Interviewer: The surface this antibody Fv covers is a patch of helices, strands and loops on the Veg protein from Clostridia.

The target reads: MEKMNVLDSIKRNIEDHLGEKVVLKANSGRKRVVVNNGIIEKTYPSIFVVRLESDTQRKVSYSYSDVLTKTVQLVFAV

The starting heavy and light chains read: VH: QVQLQESGPGLVKPSQTLSLTCSFSGFSLSEVFAAVGWIRQPSGKGLEWLAHIEWLGDTDYNPSLKSRLTISKDTSKNQVSLKITSVTAADTAVYFCARGVFFVTLIYSWGQGTLVTVSS VL: DIQMTQSTSSLSASVGDRVTITCRASQSIYGLLNWYQQKPGKAVKLLIYWASNLQSGVPSRFSGSGSGTDYTLTISSLQQEDFATYFCQQHDELPATFGQGTKLEIK

Here is the predicted structure of the unmutated complex.
Amino acid sequence: MEKMNVLDSIKRNIEDHLGEKVVLKANSGRKRVVVNNGIIEKTYPSIFVVRLESDTQRKVSYSYSDVLTKTVQLVFAV
Amino acid sequence: QVQLQESGPGLVKPSQTLSLTCSFSGFSLSEVFAAVGWIRQPSGKGLEWLAHIEWLGDTDYNPSLKSRLTISKDTSKNQVSLKITSVTAADTAVYFCARGVFFVTLIYSWGQGTLVTVSS
Amino acid sequence: DIQMTQSTSSLSASVGDRVTITCRASQSIYGLLNWYQQKPGKAVKLLIYWASNLQSGVPSRFSGSGSGTDYTLTISSLQQEDFATYFCQQHDELPATFGQGTKLEIK
């Protein structure tokens, strides 16, 4: 119950930033931390998609659980 | 609008525990990614981040001070507290609480600060 | 820890001048840098986030630029109210760290 409510809260928060700039900090494997600027391009029931500014032809996707576990960390514009 | 206000003792004797409270309005620590932290500034010196607490209760502390710091929150009262044990004259500073967008690495709303002096 | 260095501690300038304040990080911080304005007795004010983005309500004479380790804050035409101390702050990793500050004084 509480975990499900938290994931829904994270999902709703990300949906509210659709089309907005975001900074992503994520592990890329092998203990590498990767920082990317991007835009929240689209949201789905379990995942969201970010278009990268460093390579505008590239998109990455993450689950809302990835945000909860801090596998990816998001900073939105203020 | 977001407002944060610090309250503290003003004067603390060496070796005692310094207790600070941040009371805030315009947001809640139940909000996704909300975080509140503490920054201090000794007179004529730079800013030093101390600690923050996040909406789900996770805390982070400045490693140089970690053994002496405790941050806590009371979400229902919109308050965050910081305790610093075993204070010395080096802890004399203006103490700010501040709101950041999660990770407290983006600090965009600050209180006005409260001076704490550590003196015999 | 990432060290942030503002090599100039004090600048003197006149109203109308173009002023540039610099900040250097000890490692690449990927544009994850903010600029703040501090006046005595006032709450610290965010000016620039993510190196170059102007915070809402901040006059357009303020701008930021830079990448990697080198960042600048520019005031294109200094106004009376701009005399203050300016700090950079990295938000790439904890602990959050600040430059030592640059005090902008009236000439």

How do they meet?

Designer: Numbering runs sequentially along each chain; residues marked heavy or light are the antibody's, and the rest are the target's. The heavy chain covers the helix bearing Val6, Ile10 and Asn13, forms salt bridges with Lys70, and reaches the strand from Gln73 to Phe76. The light chain covers Val23, Lys25 and Val35, along with the terminal Val78. Every structure and outcome here is computed, with no measured affinity behind it.

Interviewer: Each step is compared with the parent, the best design so far. What comes of tyrosine in place of light Trp50?

Designer: It scores level with the parent, which stays. Tryptophan spreads over Lys21 to Val23 and Val75 to Ala77, whereas tyrosine keeps Val23 and Val75. A smaller aromatic ring apparently suffices.

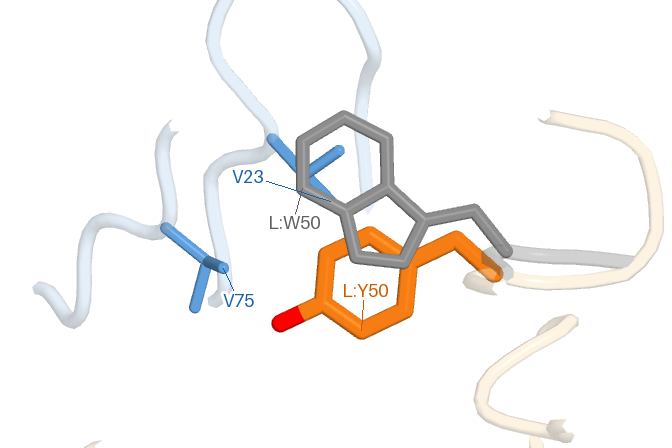
Tyrosine in place of light Trp50 near target Val23 and Val75, with the old side chain gray, the new orange and target residues blue. Dashes in these pictures mark polar contacts in a single prediction; the text follows the consensus of the predictions, so the two can differ.

Interviewer: And lysine in place of heavy Val32, with arginine in place of heavy Phe103?

Designer: That is a large predicted loss. The valine rests against Ser9, Ile10 and Asn13, and the phenylalanine against Gln73, but the variant has no reliable placement. Burying new charges may be costly, though either change could be responsible.

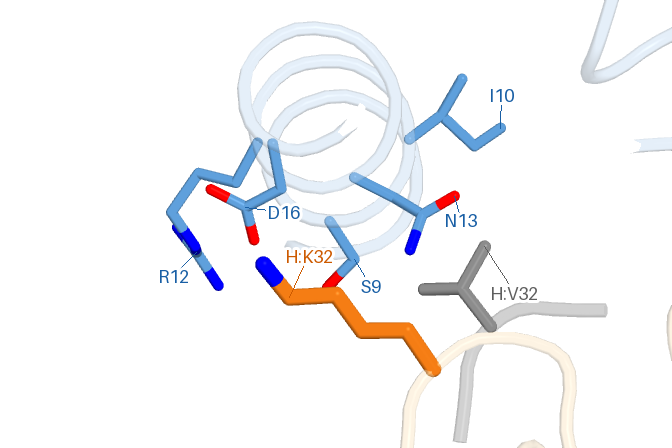
Lysine in place of heavy Val32, near target Ser9, Ile10 and Asn13.

Interviewer: What about leucine in place of heavy Phe33 and methionine in place of heavy Phe102?

Designer: The calculation is indifferent, so neither is kept. Leucine holds Val67 but gives up Asn13 and Phe76. Methionine meets Lys70 instead of Gln73 through Val75. Both positions seem to tolerate other hydrophobic shapes.

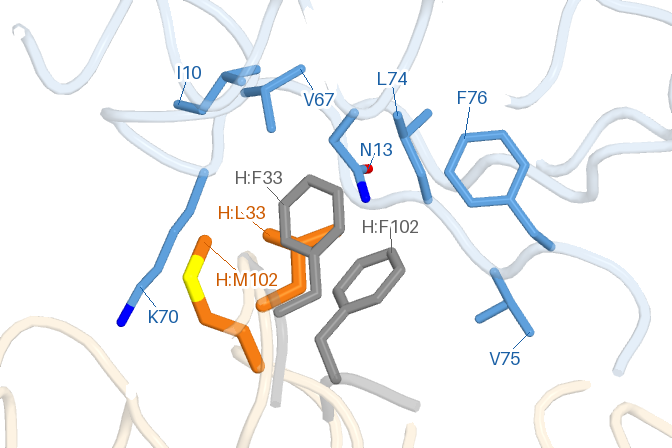
Leucine in place of heavy Phe33 and methionine in place of heavy Phe102, near target Val67 and Lys70.

Interviewer: Isoleucine in place of heavy Trp55, with valine in place of light Tyr49?

Designer: The pair is strongly disfavored by the calculation. In the parent, tryptophan covers Ile10 and the framework tyrosine covers Ala77 and Val78. The variant's position is uncertain, so I can only suggest that shorter, branched side chains leave one or both patches uncovered.

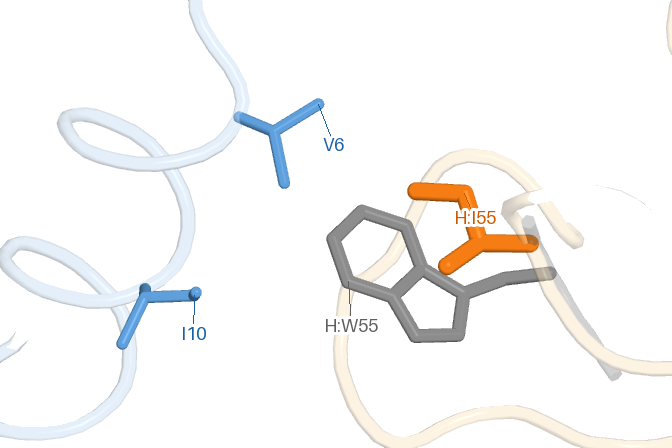
Isoleucine in place of heavy Trp55, near target Val6 and Ile10.

Interviewer: How does isoleucine in place of heavy Val101 fare, alongside phenylalanine in place of light Tyr30?

Designer: It comes out about even, and the parent stands. Neither side chain at heavy 101 steadily reaches the target. Phenylalanine lies against Val35 as tyrosine does, suggesting the hydroxyl matters little.

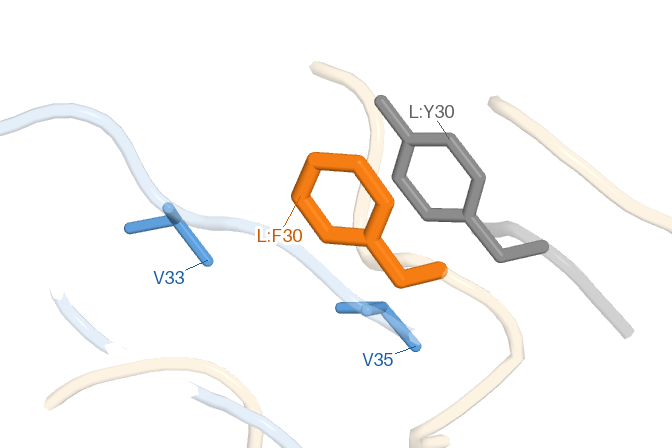
Phenylalanine in place of light Tyr30, near target Val33 and Val35.

Interviewer: What does lysine in place of light Asp92 do?

Designer: There is no clear predicted difference, so aspartate stays. Its hydrogen bond to Lys25 involves backbone, and while the new lysine only grazes that residue, light His91 picks up a similar bond. That may cushion the charge reversal.

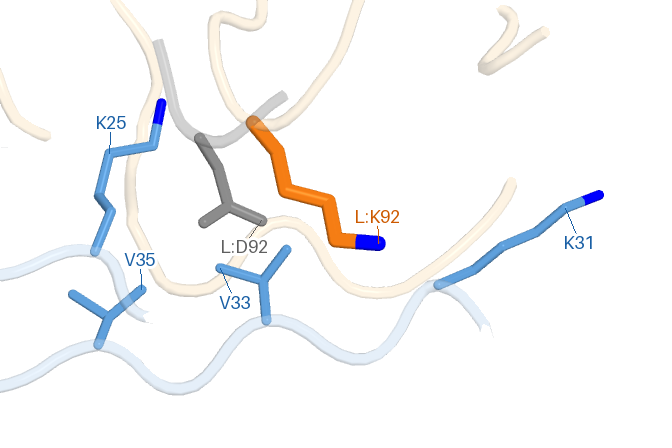
Lysine in place of light Asp92, near target Lys25 and Lys31.

Interviewer: Next, glutamate in place of heavy Asp58 and tryptophan in place of light Tyr49?

Designer: This step roughly ties with the parent and is set aside. The longer acid preserves the salt bridge to Lys70. Tryptophan trades Ala77 and Val78 for Val23 and Val75, so another aromatic appears able to find hydrophobic surface here.

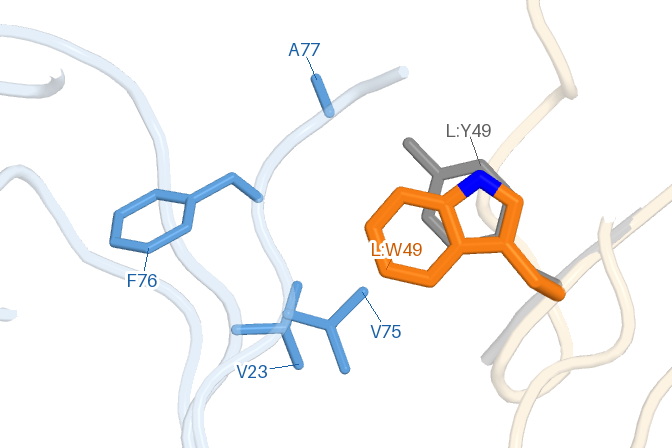
Tryptophan in place of light Tyr49, near target Val23, Val75 and Ala77.

Interviewer: And tyrosine in place of heavy Val101, with arginine in place of light Gln55?

Designer: A predicted gain makes this the new parent. Tyrosine, in the third heavy loop, reaches Val75 where valine has no steady partner. Arginine lies against Val78, which glutamine only brushes, and light Tyr49 gains a hydrogen bond to the Val78 backbone. Added reach plausibly helps, but the credit cannot be divided.

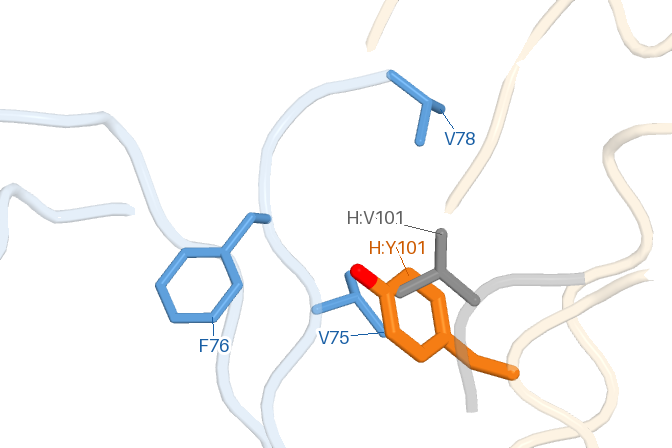
Tyrosine in place of heavy Val101, near target Val75, Phe76 and Val78.

Interviewer: What about alanine in place of light Leu32?

Designer: It scores above the parent and is carried forward. Leucine touches Lys25 and Val35, while alanine has no lasting contact, which alone does not explain the result. The Fv may settle differently: heavy Phe33 gains Ile10, heavy Phe102 gains Gln73 and heavy Leu106 gains Val78, although other heavy contacts disappear.

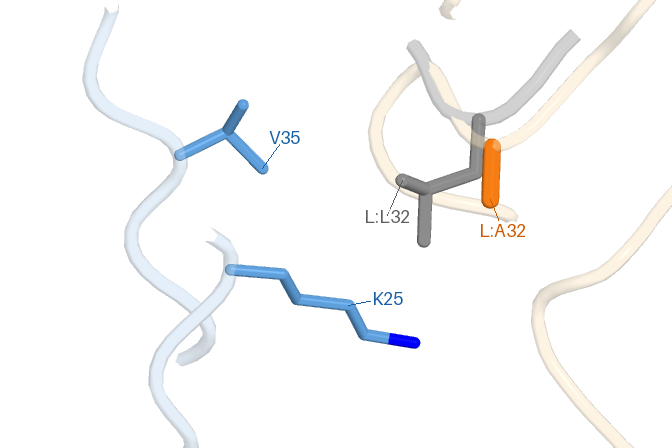
Alanine in place of light Leu32, near target Lys25 and Val35.

Interviewer: Glutamine in place of heavy Val32, plus tryptophan in place of heavy Leu106?

Designer: Together they score far below the parent. Valine fits against the helix at Ile10 and leucine against Val78, and without them no dependable arrangement emerges. Crowding is possible at either site. Both steps putting a longer, polar residue at heavy 32 fare badly, though neither isolates it.

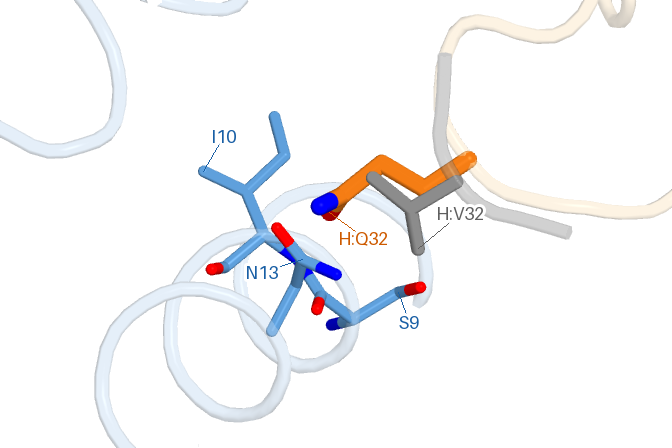
Glutamine in place of heavy Val32, near target Ser9, Ile10 and Asn13.

Interviewer: How about arginine in place of heavy Phe102 and alanine in place of light Tyr49?

Designer: The predicted loss is large. This parent's phenylalanine nestles among Val67, Lys70, Gln73 and Leu74, while arginine merely skims the latter two. Alanine hardly reaches Val78, giving up tyrosine's hydrogen bond and its contact with Val75. Weaker packing at both sites is a likely cause.

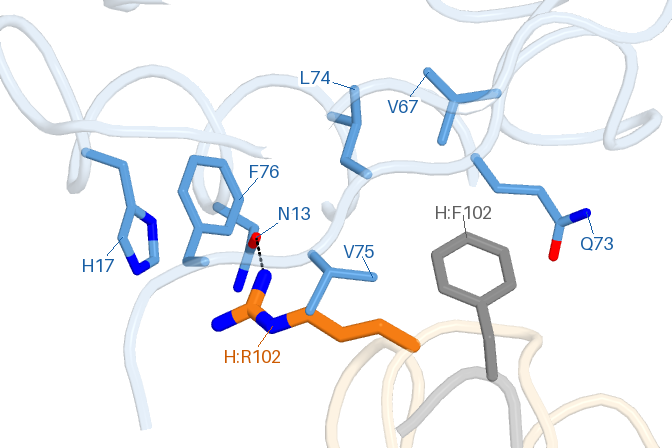
Arginine in place of heavy Phe102, near target Val67, Gln73 and Leu74.

Interviewer: Then arginine in place of heavy Tyr101, with glycine in place of light Tyr30?

Designer: That is disfavored by the calculation. Arginine leaves Val75 and only brushes Asn13 and Phe76, and glycine gives up Val33 for a faint touch on Val35. Light Tyr49 also loses its hydrogen bond. Each change takes a ring off a target valine, which may explain the decline.

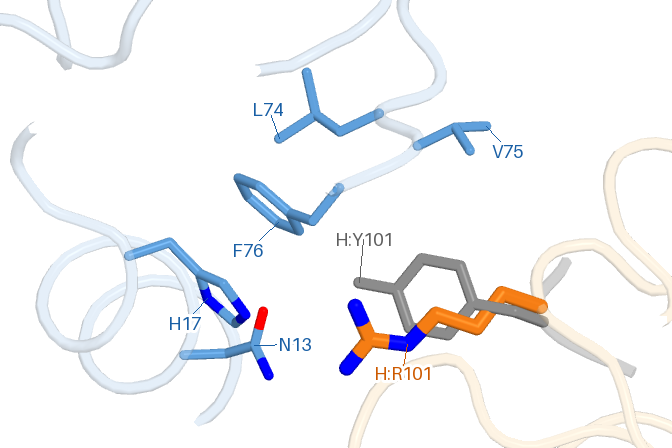
Arginine in place of heavy Tyr101, near target Asn13, Val75 and Phe76.

Interviewer: What follows from glutamine in place of heavy Phe102 and glutamate in place of light Trp50?

Designer: The variant scores below the parent. Glutamine retains only Gln73, and glutamate keeps Val23 but loses Lys25 and Val35. Light Asp92 also loses its bonds to Lys25, though light His91 steps in. These polar side chains probably cover the largely hydrophobic patches less well.

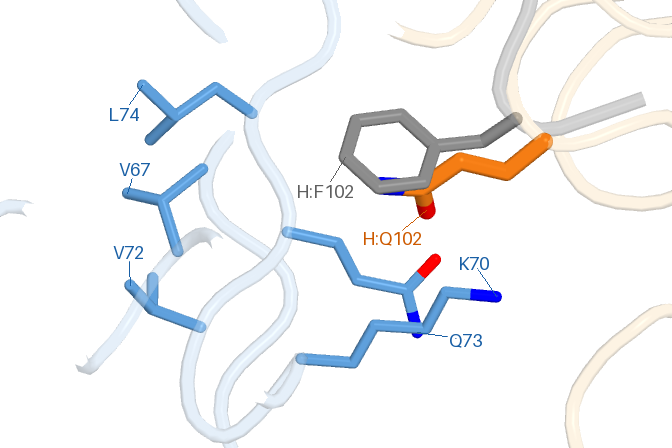
Glutamine in place of heavy Phe102, near target Val67, Lys70 and Gln73.

Interviewer: And aspartate in place of heavy Glu54, with glycine in place of heavy Phe103?

Designer: This pair is favored by the calculation and becomes the parent. The shorter acid keeps the Lys70 salt bridge, and at this stage neither residue at heavy 103 holds a steady contact. The contacts leave the gain unexplained, though glycine might let the loop bend more easily.

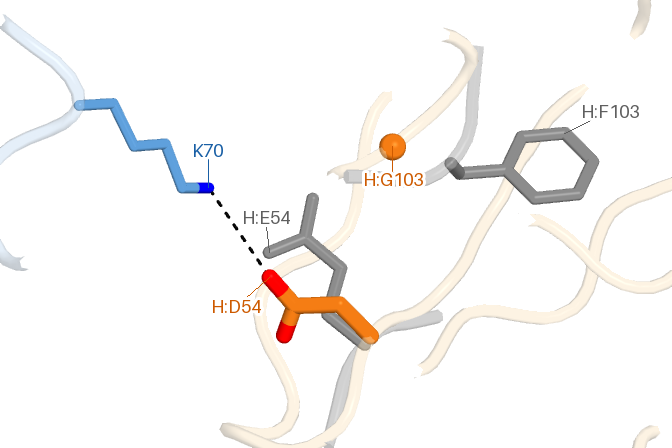
Aspartate in place of heavy Glu54 and glycine in place of heavy Phe103, with target Lys70.

Interviewer: What about methionine in place of heavy Phe102, with tyrosine in place of light Arg55?

Designer: They bring a predicted gain, and both are kept. Methionine lies along Gln73 and Leu74, where phenylalanine meets Val67, Lys70 and Gln73. Tyrosine keeps the Val78 contact, and its ring may suit that valine better. The earlier tie involving this methionine has a different parent and partner change, so tyrosine cannot take sole credit.

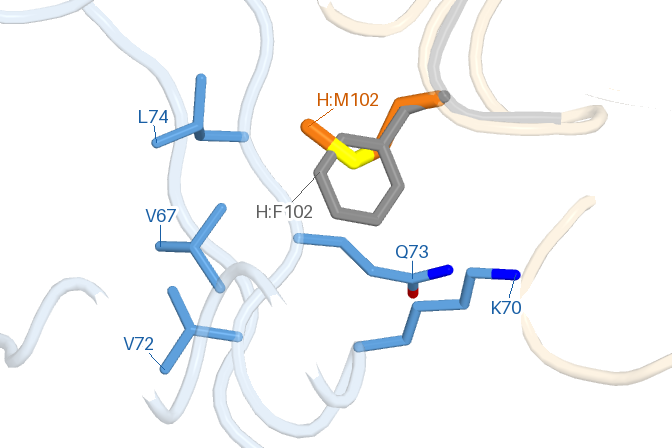
Methionine in place of heavy Phe102, near target Lys70, Gln73 and Leu74.

Interviewer: Which design ranks highest overall?

Designer: That one, which scores far above the start and has a confidently predicted interface. It carries heavy Asp54, Tyr101, Met102 and Gly103, with light Ala32 and Tyr55.

Its chains read: VH: QVQLQESGPGLVKPSQTLSLTCSFSGFSLSEVFAAVGWIRQPSGKGLEWLAHIDWLGDTDYNPSLKSRLTISKDTSKNQVSLKITSVTAADTAVYFCARGYMGVTLIYSWGQGTLVTVSS VL: DIQMTQSTSSLSASVGDRVTITCRASQSIYGALNWYQQKPGKAVKLLIYWASNLYSGVPSRFSGSGSGTDYTLTISSLQQEDFATYFCQQHDELPATFGQGTKLEIK

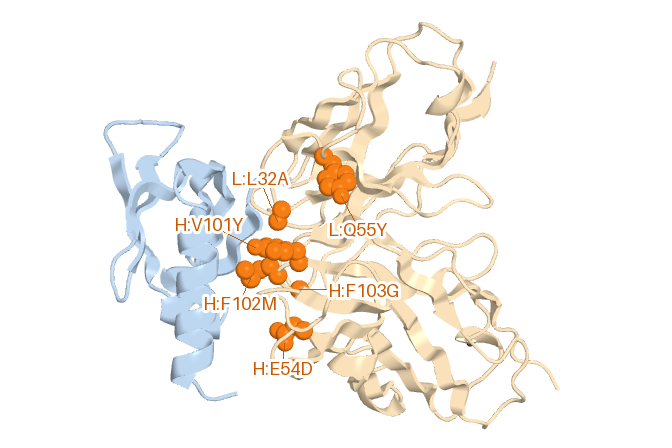
The final complex, with the target pale blue, the binder pale orange and side chains that differ from the start as orange spheres.

Interviewer: So what does this target want from a binder?

Designer: The predictions favor hydrophobic cover on the helix around Ile10, from compact heavy Val32 beside heavy Phe33 and Trp55, and acids at heavy 54 and 58 facing Lys70. From Gln73 to Val78, they favor phenylalanine or methionine at heavy 102 and aromatics at heavy 101, light 49 and light 55. Another aromatic at light 50 covers Val23. Small residues suit light 32 and perhaps heavy 103, so more contact is not always better.

They argue against long polar residues at heavy 32, arginine or glutamine at heavy 102, charges at heavy 101 or light 50, and shrinking light 49 or heavy 55. Those warnings all come from paired changes, so each remains an inference.